The starting design was a 124-residue nanobody modelled against a helix and neighbouring strands of its target, a bacterial RelE/StbE-family mRNA interferase toxin from a type II toxin-antitoxin system.

Target sequence: MEKYSSKKKKIIKKIIRFQENPFDSSLKTHKLTGKLTLYWSFSIDYHLKVIFEFIDEETVGLIDIGTHEIYK

Starting nanobody: EVQLLESGGGEVQPGGSLRLSCAASGFTVSDYWMSWYRQAPGKQREWVSTIETDGDTVYAESVKGRFTISRDNAKNTLYLQMSSLRAEDTAVYYCARLEIDLGGLLFRLRHKVWGQGTLVTVKP

The two are predicted to dock like this:
Amino acid sequence: MEKYSSKKKKIIKKIIRFQENPFDSSLKTHKLTGKLTLYWSFSIDYHLKVIFEFIDEETVGLIDIGTHEIYK
Amino acid sequence: EVQLLESGGGEVQPGGSLRLSCAASGFTVSDYWMSWYRQAPGKQREWVSTIETDGDTVYAESVKGRFTISRDNAKNTLYLQMSSLRAEDTAVYYCARLEIDLGGLLFRLRHKVWGQGTLVTVKP
Repeated sequence: MEKYSSKKKKIIKKIIRFQENPFDSSLKTHKLTGKLTLYWSFSIDYHLKVIFEFIDEETVGLIDIGTHEIYK
Repeated sequence: EVQLLESGGGEVQPGGSLRLSCAASGFTVSDYWMSWYRQAPGKQREWVSTIETDGDTVYAESVKGRFTISRDNAKNTLYLQMSSLRAEDTAVYYCARLEIDLGGLLFRLRHKVWGQGTLVTVKP
């Protein structure tokens, strides 16, 4: 979070939207492929993504935030 | 035992101002992301504003520049200062505690603790 402090307000808004509806179309939520097939991603913006997993139907664990290089 | 109680609603002319309060008990407001929502008759409840634990604030575009969210940690109370009110702002306003825990990297989807609401009517 501190690494991306210049985008903090945008991140906050997207987290609120994600908490309300994780599949809101503006988030572009999708399941990852390759080595990360157990995880999902939603977008803060074009460059900045959040990787997460569903712990259960209503609980989400946040794994990482970063650019598409976090897929590596 | 966790409760949120809104107050400060009422009737106001267009262009007027109101301050809403949300008294919290059973938890500390500064430990949570706290939000205001509103619901106009016949419409879905919509997000208005949030203050997160570090004190950063965010607003829905429709209220930015007119509304200010704040909190008073000594009184354990959340506020919404509303100004330049319009007929479109007529709604029941709810405060909510969001179940977001970024320190633990976990949070619950959709679940919130809600208050009972306070009615704001802006006369046409």

Residues are numbered sequentially along each chain, not by an antibody scheme. Binder W33, W47, T50 and V58 covered the target helix around I12 and I16, while binder E52, D54 and D56 paired with target K8. CDR3 wrapped around target Q19 and made backbone hydrogen bonds to target E58, V60 and L62.

Every structure here, like every gain, loss or neutral effect, is a computational estimate rather than a measurement. Each mutant was built on and compared with the parent sequence, meaning the best design at that point.

K112L removed a CDR3 lysine that hydrogen-bonded to target Q19 and formed a salt bridge with target E20. On a quick pass, it seemed to hurt predicted binding badly. The mutant could not be placed reliably on the target, so blaming the lost polar contacts remained a guess.

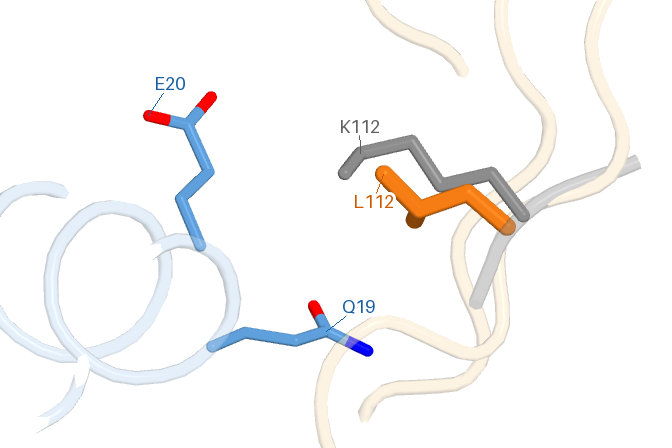
K112L near target Q19 and E20, with the old side chain gray, the new one orange and target residues blue. Throughout, dashed lines are the polar contacts of just the one model drawn; the description keeps to bonds found in a majority of the models.

L102I altered a CDR3 leucine that grazed target I15 and L62. Introduced into this binder, it was a neutral change for predicted binding. The isoleucine held no lasting contact, and the leucine had probably contributed too little to be missed.

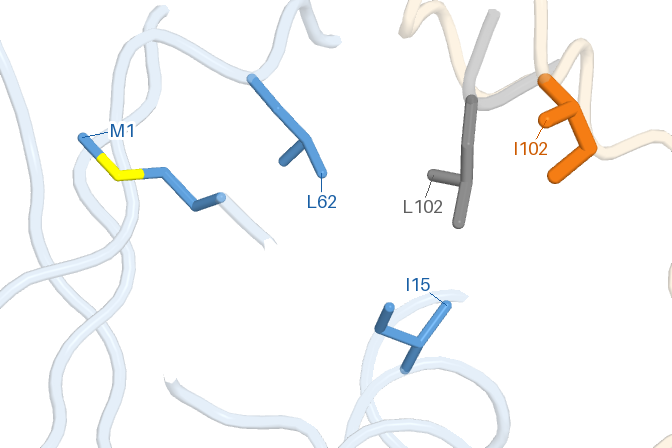
L102I beside target M1, I15 and L62.

W33L replaced the CDR1 tryptophan lying across target I12, I15 and I16. From what the model said, it likely diminished binding. L33 lost steady contact with the helix. Binder L98 and I100 picked up contacts on the same patch, but apparently could not stand in for the broad ring.

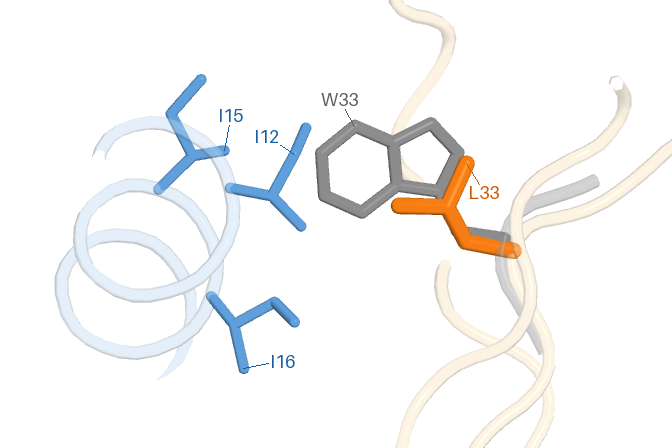
W33L facing target I12, I15 and I16.

K112Y put a tyrosine in place of the lysine that engaged target Q19 and E20. At first look, it seemed to help predicted binding, and this mutant became the parent sequence. Y112 rested against target Q19 and binder L105 met target L62, while the salt bridge and binder Y37's contacts with target E20 disappeared. A ring against Q19 may have repaid the lost polar bonds in a way leucine could not.

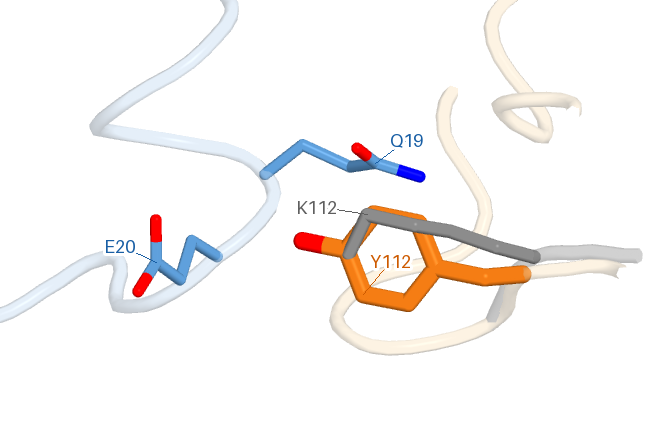
K112Y beside target Q19 and E20.

I100Q/R110L changed two CDR3 residues. I100 had touched target I15 and Q19, while R110 leaned on target E20 and shared a backbone hydrogen bond with Q19. In this binder, the pair was a large setback for predicted binding. No dependable pose emerged, leaving no contacts to show whether the added polarity or the lost charge mattered more.

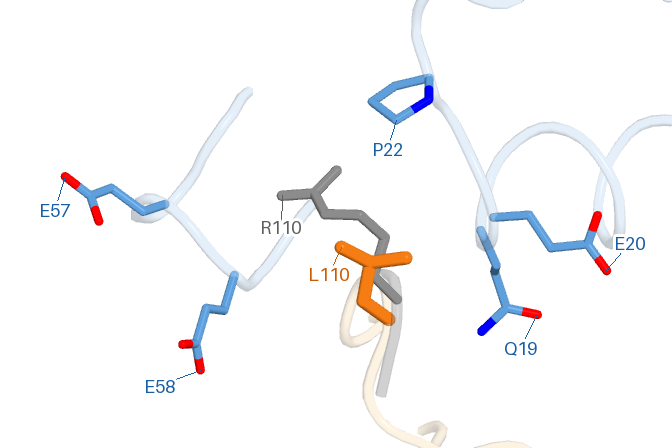
R110L among target Q19, E20, P22, E57 and E58.

E52Q/Y112H neutralized a CDR2 glutamate that paired with target K8 and touched I12, and exchanged the ring on target Q19. According to the model, it likely weakened binding greatly. Q52 still met I12 but lost the salt bridge. H112 stayed against Q19 and hydrogen-bonded to it, though binder H111 lost its own bond there. The missing charge was a plausible cost, but neither edit was tested alone.

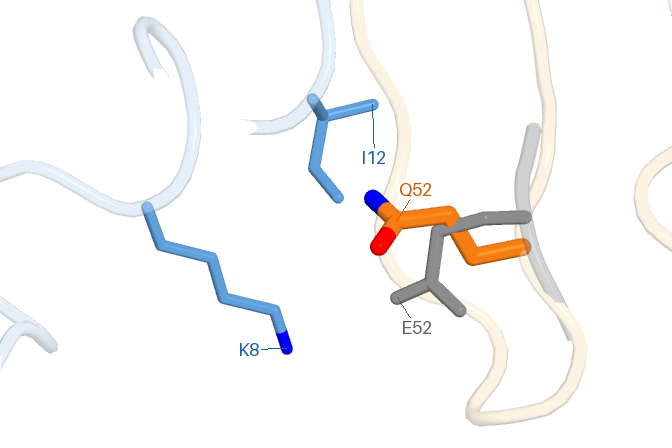
E52Q near target K8 and I12.

L102W enlarged a CDR3 residue that touched target I15 in the parent sequence. A quick pass suggested that it was neutral for predicted binding. The tryptophan reached target M1 and L62 as well as I15, so wider contact alone was apparently not enough. The edit was not kept.

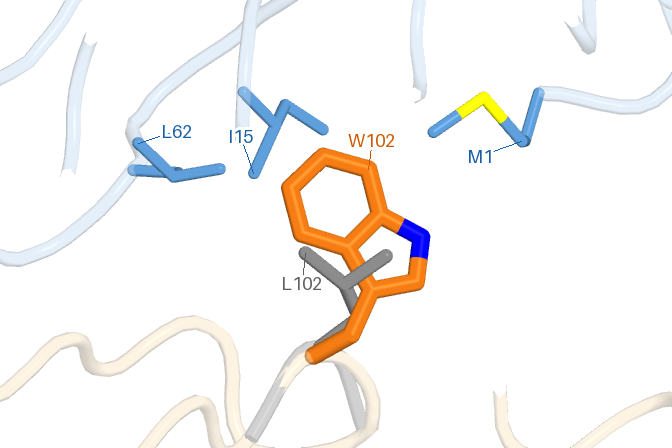
L102W beside target M1, I15 and L62.

L102W/F107I combined that edit with a change to the CDR3 phenylalanine set among target I15, F18, V60 and L62. Introduced together, they improved predicted binding, and both entered the parent sequence. W102 covered target I15 and L62. I107 kept the backbone bond to target V60 while trading side-chain contact there for Q19, and binder Y112 gained a hydrogen bond to Q19. Since L102W alone had been neutral, F107I appeared necessary, either in itself or by making room for the tryptophan.

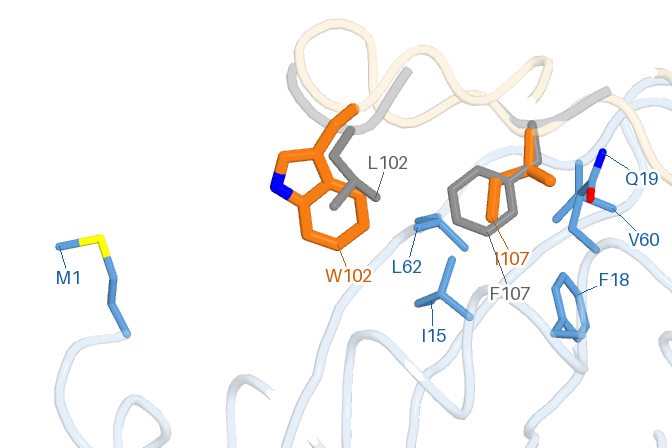
F107I and L102W against target M1, I15, F18, Q19, V60 and L62.

L106Y/L109K replaced two CDR3 leucines. L106 skimmed the target strands, whereas L109 nestled among target F18, Q19, P22, E58 and V60. The model indicated that binding likely fell sharply. Y106 settled against target I55, T59 and G61, but K109 left F18 and Q19 and bonded to the backbone of target E57. Putting a charge in a largely nonpolar pocket seemed the likelier cause, though it was not isolated.

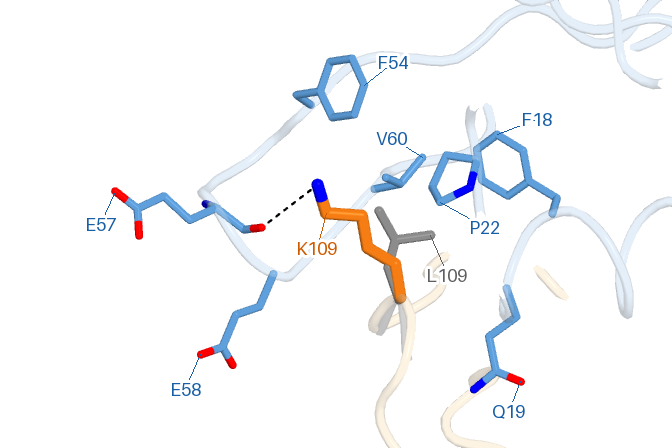
L109K among target F18, Q19, P22, F54, E57, E58 and V60.

Y112L took away the tyrosine that both rested on and hydrogen-bonded to target Q19. On a quick reading, it seemed to hurt predicted binding. L112 only brushed Q19, and binder I107 lost touch with target I15. Leucine had now trailed both lysine and tyrosine here, suggesting that the position needed the reach or polarity to engage Q19.

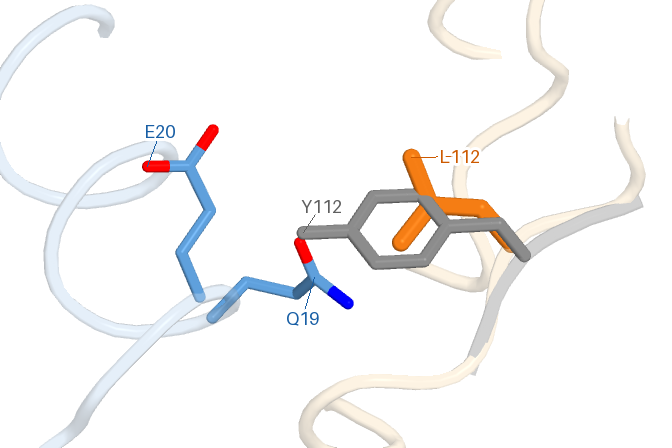
Y112L beside target Q19 and E20.

V58K/H111N changed the CDR2 valine seated against target K9, I12 and K13, and the CDR3 histidine that touched target E58 and bonded through its backbone to Q19. For predicted binding, the combination was a severe setback. The pose shifted: K58 lay near the like charge of target R17, N111 scarcely reached Q19, and binder W33 lost target I12 and I15. A lysine may have been poorly tolerated on so basic a helix, although H111N could have contributed.

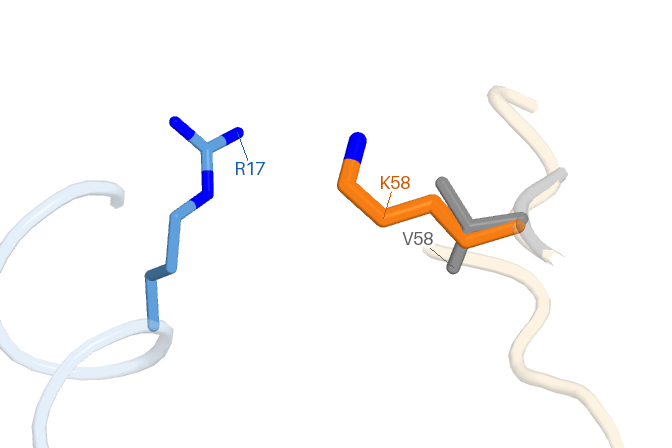
V58K near target R17, with the old binder laid onto the new pose.

W33F/Y112G shrank the ring spanning target I12, I15 and I16 and removed the side chain on target Q19. By the model's estimate, it likely diminished binding a great deal. F33 retained only I16, and G112 made no stable contact. Binder W102 gained target M1 and I12, but that apparently did not offset thinning two parts of the interface at once.

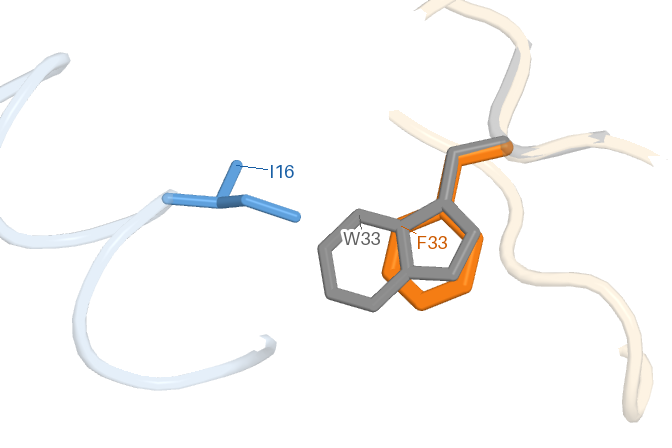
W33F near target I16, with the old binder superimposed on the new pose.

T57A/Y112G paired the same removal at target Q19 with an edit to a CDR2 threonine whose backbone bonded to target K9. At first pass, it seemed to reduce predicted binding. A57 preserved that bond, which needs no particular side chain, while G112 again held nothing steadily. The missing tyrosine was therefore the more probable cause.

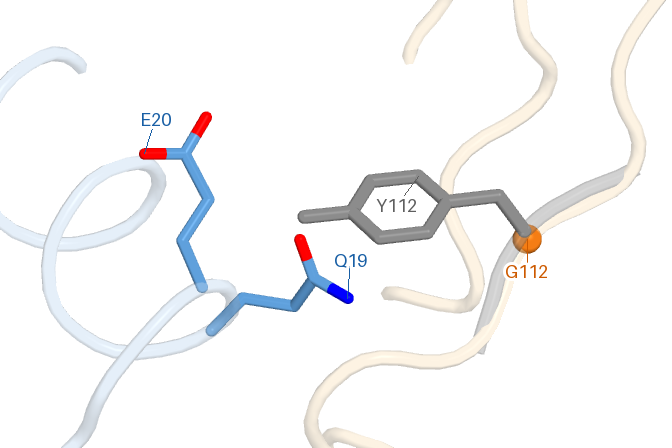
Y112G beside target Q19 and E20.

V58Y/Y112G again removed the tyrosine on target Q19, this time enlarging the valine against target K9, I12 and K13. Placed in this binder, the edits were a major setback for predicted binding. Y58 lost K13, G112 had no steady partner, and binder E52, D56 and T57 each gave up a contact with the helix. The drop exceeded that of T57A/Y112G, hinting that a bulky ring at 58 unseated CDR2.

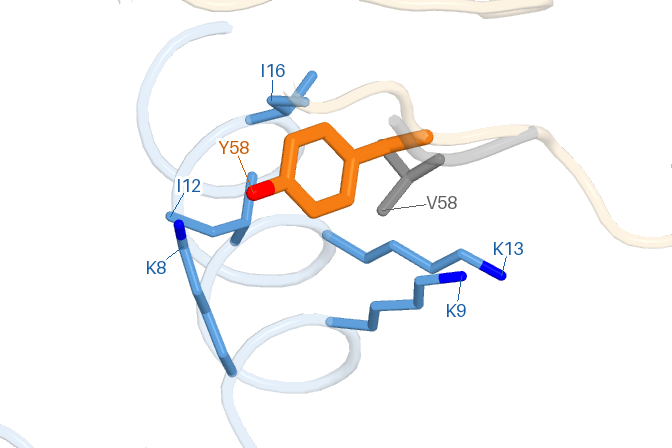
V58Y facing target K8, K9, I12, K13 and I16.

L106T altered the CDR3 leucine that lightly touched target I55, T59, V60 and G61. From what the model said, it likely had no effect on binding. Threonine made the same faint contacts, as would be expected of a side chain at the edge of the interface, and the parent sequence stayed unchanged.

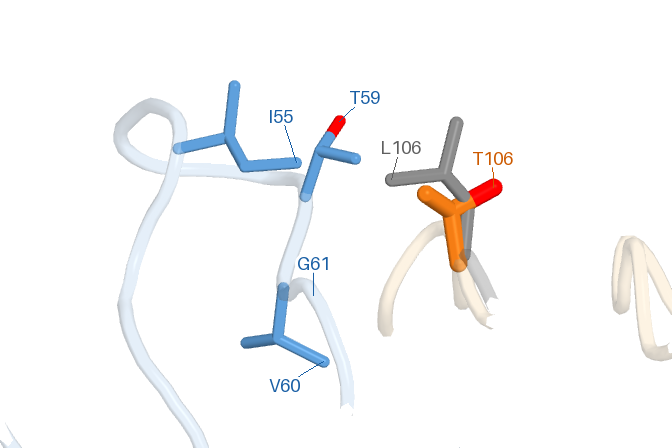
L106T over target I55, T59, V60 and G61.

E99D/L105G shortened two CDR3 residues. E99 had grazed target Q19, and L105 had met target L62 through both its side chain and a backbone hydrogen bond. On a quick pass, the pair seemed to help predicted binding, and both edits were carried forward. D99 remained marginal and G105 kept the backbone bond, while binder L98 reached target Q19 and binder W102 reached target I65. Glycine's flexibility may have let the loop settle more closely, but the credit could not be divided.

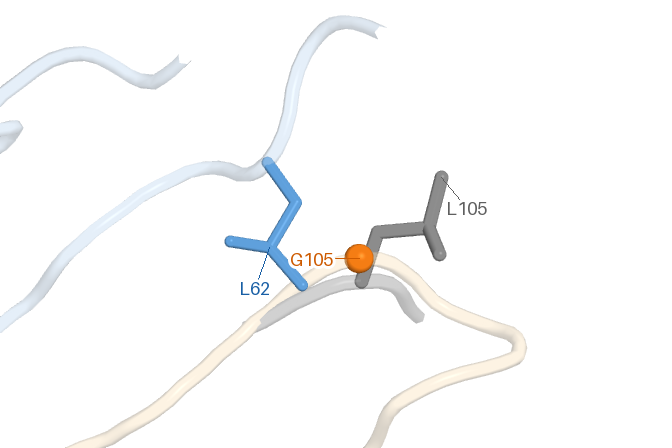
L105G beside target L62.

V58I/G105D lengthened the valine on target K9, I12 and K13 and added an acid at the glycine bonded to target L62. Introduced into the parent sequence, it set predicted binding back. I58 kept the same partners, and D105 kept the bond while also pressing against L62. However, binder W102 lost target I65, and binder D56 and T57 lost contacts with target K8 and K9. Crowding in CDR2 or a charge beside a nonpolar residue could each have been responsible.

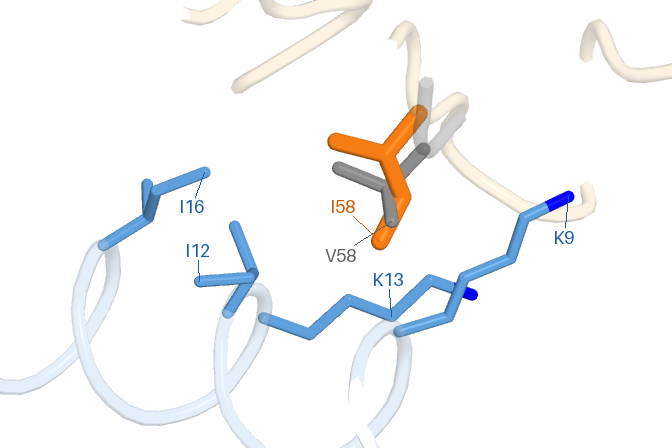
V58I facing target K9, I12, K13 and I16.

Y59R/I107W changed a CDR2 tyrosine whose backbone bonded to target K13, and the CDR3 isoleucine touching target F18, Q19 and L62. The model suggested that binding likely declined. R59 retained its bond. W107 contacted target I15, F18 and V60, but the backbone bond between binder G105 and target L62 was gone. The large ring may have disturbed the loop's pairing with the strand, though an arginine near K13 might also have cost something.

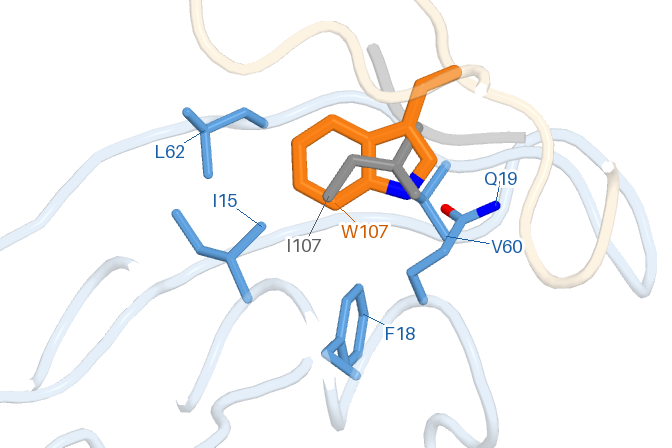
I107W among target I15, F18, Q19, V60 and L62.

Y59F/I100Y removed the hydroxyl from that same tyrosine by target K13 and enlarged the CDR3 isoleucine on target I15 and Q19. At first look, it seemed to hurt predicted binding severely. F59 kept the backbone bond, whereas Y100 lost Q19 and binder W102 lost target I11 and I65. This pointed to crowding at 100, without excluding a role for Y59F.

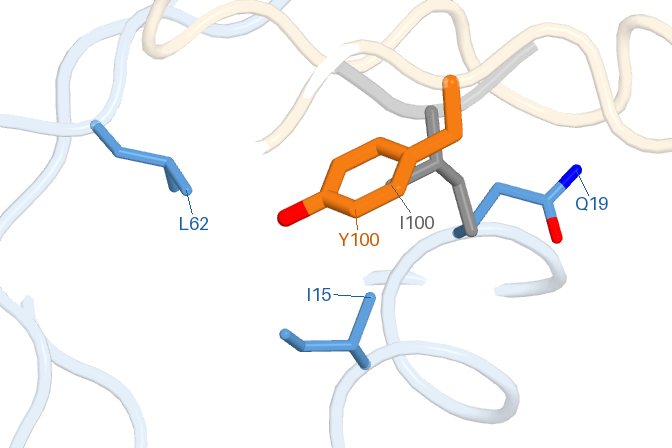
I100Y near target I15, Q19 and L62.

The best design overall carried E99D/L102W/L105G/F107I/K112Y. It was predicted to bind far better than the starting nanobody, and its interface was modelled with confidence.

Final sequence: EVQLLESGGGEVQPGGSLRLSCAASGFTVSDYWMSWYRQAPGKQREWVSTIETDGDTVYAESVKGRFTISRDNAKNTLYLQMSSLRAEDTAVYYCARLDIDWGGGLIRLRHYVWGQGTLVTVKP

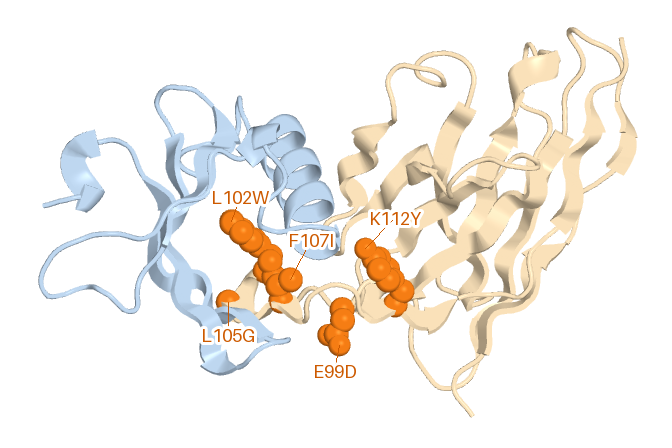
The final complex, with the target pale blue, the binder pale orange and side chains that differ from the start as orange spheres.

Taken together, the predictions favored a binder that covered the nonpolar face of the target helix and paired its CDR3 backbone with target E58, V60 and L62. On the helix, that meant a broad tryptophan at binder position 33 over target I12, I15 and I16, a compact valine at 58, and CDR2 acids near target K8. In CDR3, they favored isoleucine at 100, tryptophan at 102 together with isoleucine at 107, and glycine at 105 together with aspartate at 99. Leucine at 109 filled the pocket by target F18 and P22, and tyrosine at 112 was the best partner tried for target Q19. Binder position 106 tolerated a smaller, polar residue.

The clearest things to avoid were leucine at binder positions 33 and 112, each of which lowered predicted binding on its own. With less certainty, because they came in pairs, the predictions also disfavored glycine at 112, larger or positive residues at 58, loss of the acid at 52, a polar or bulky residue at 100, tryptophan at 107, and charge at 105 or 109.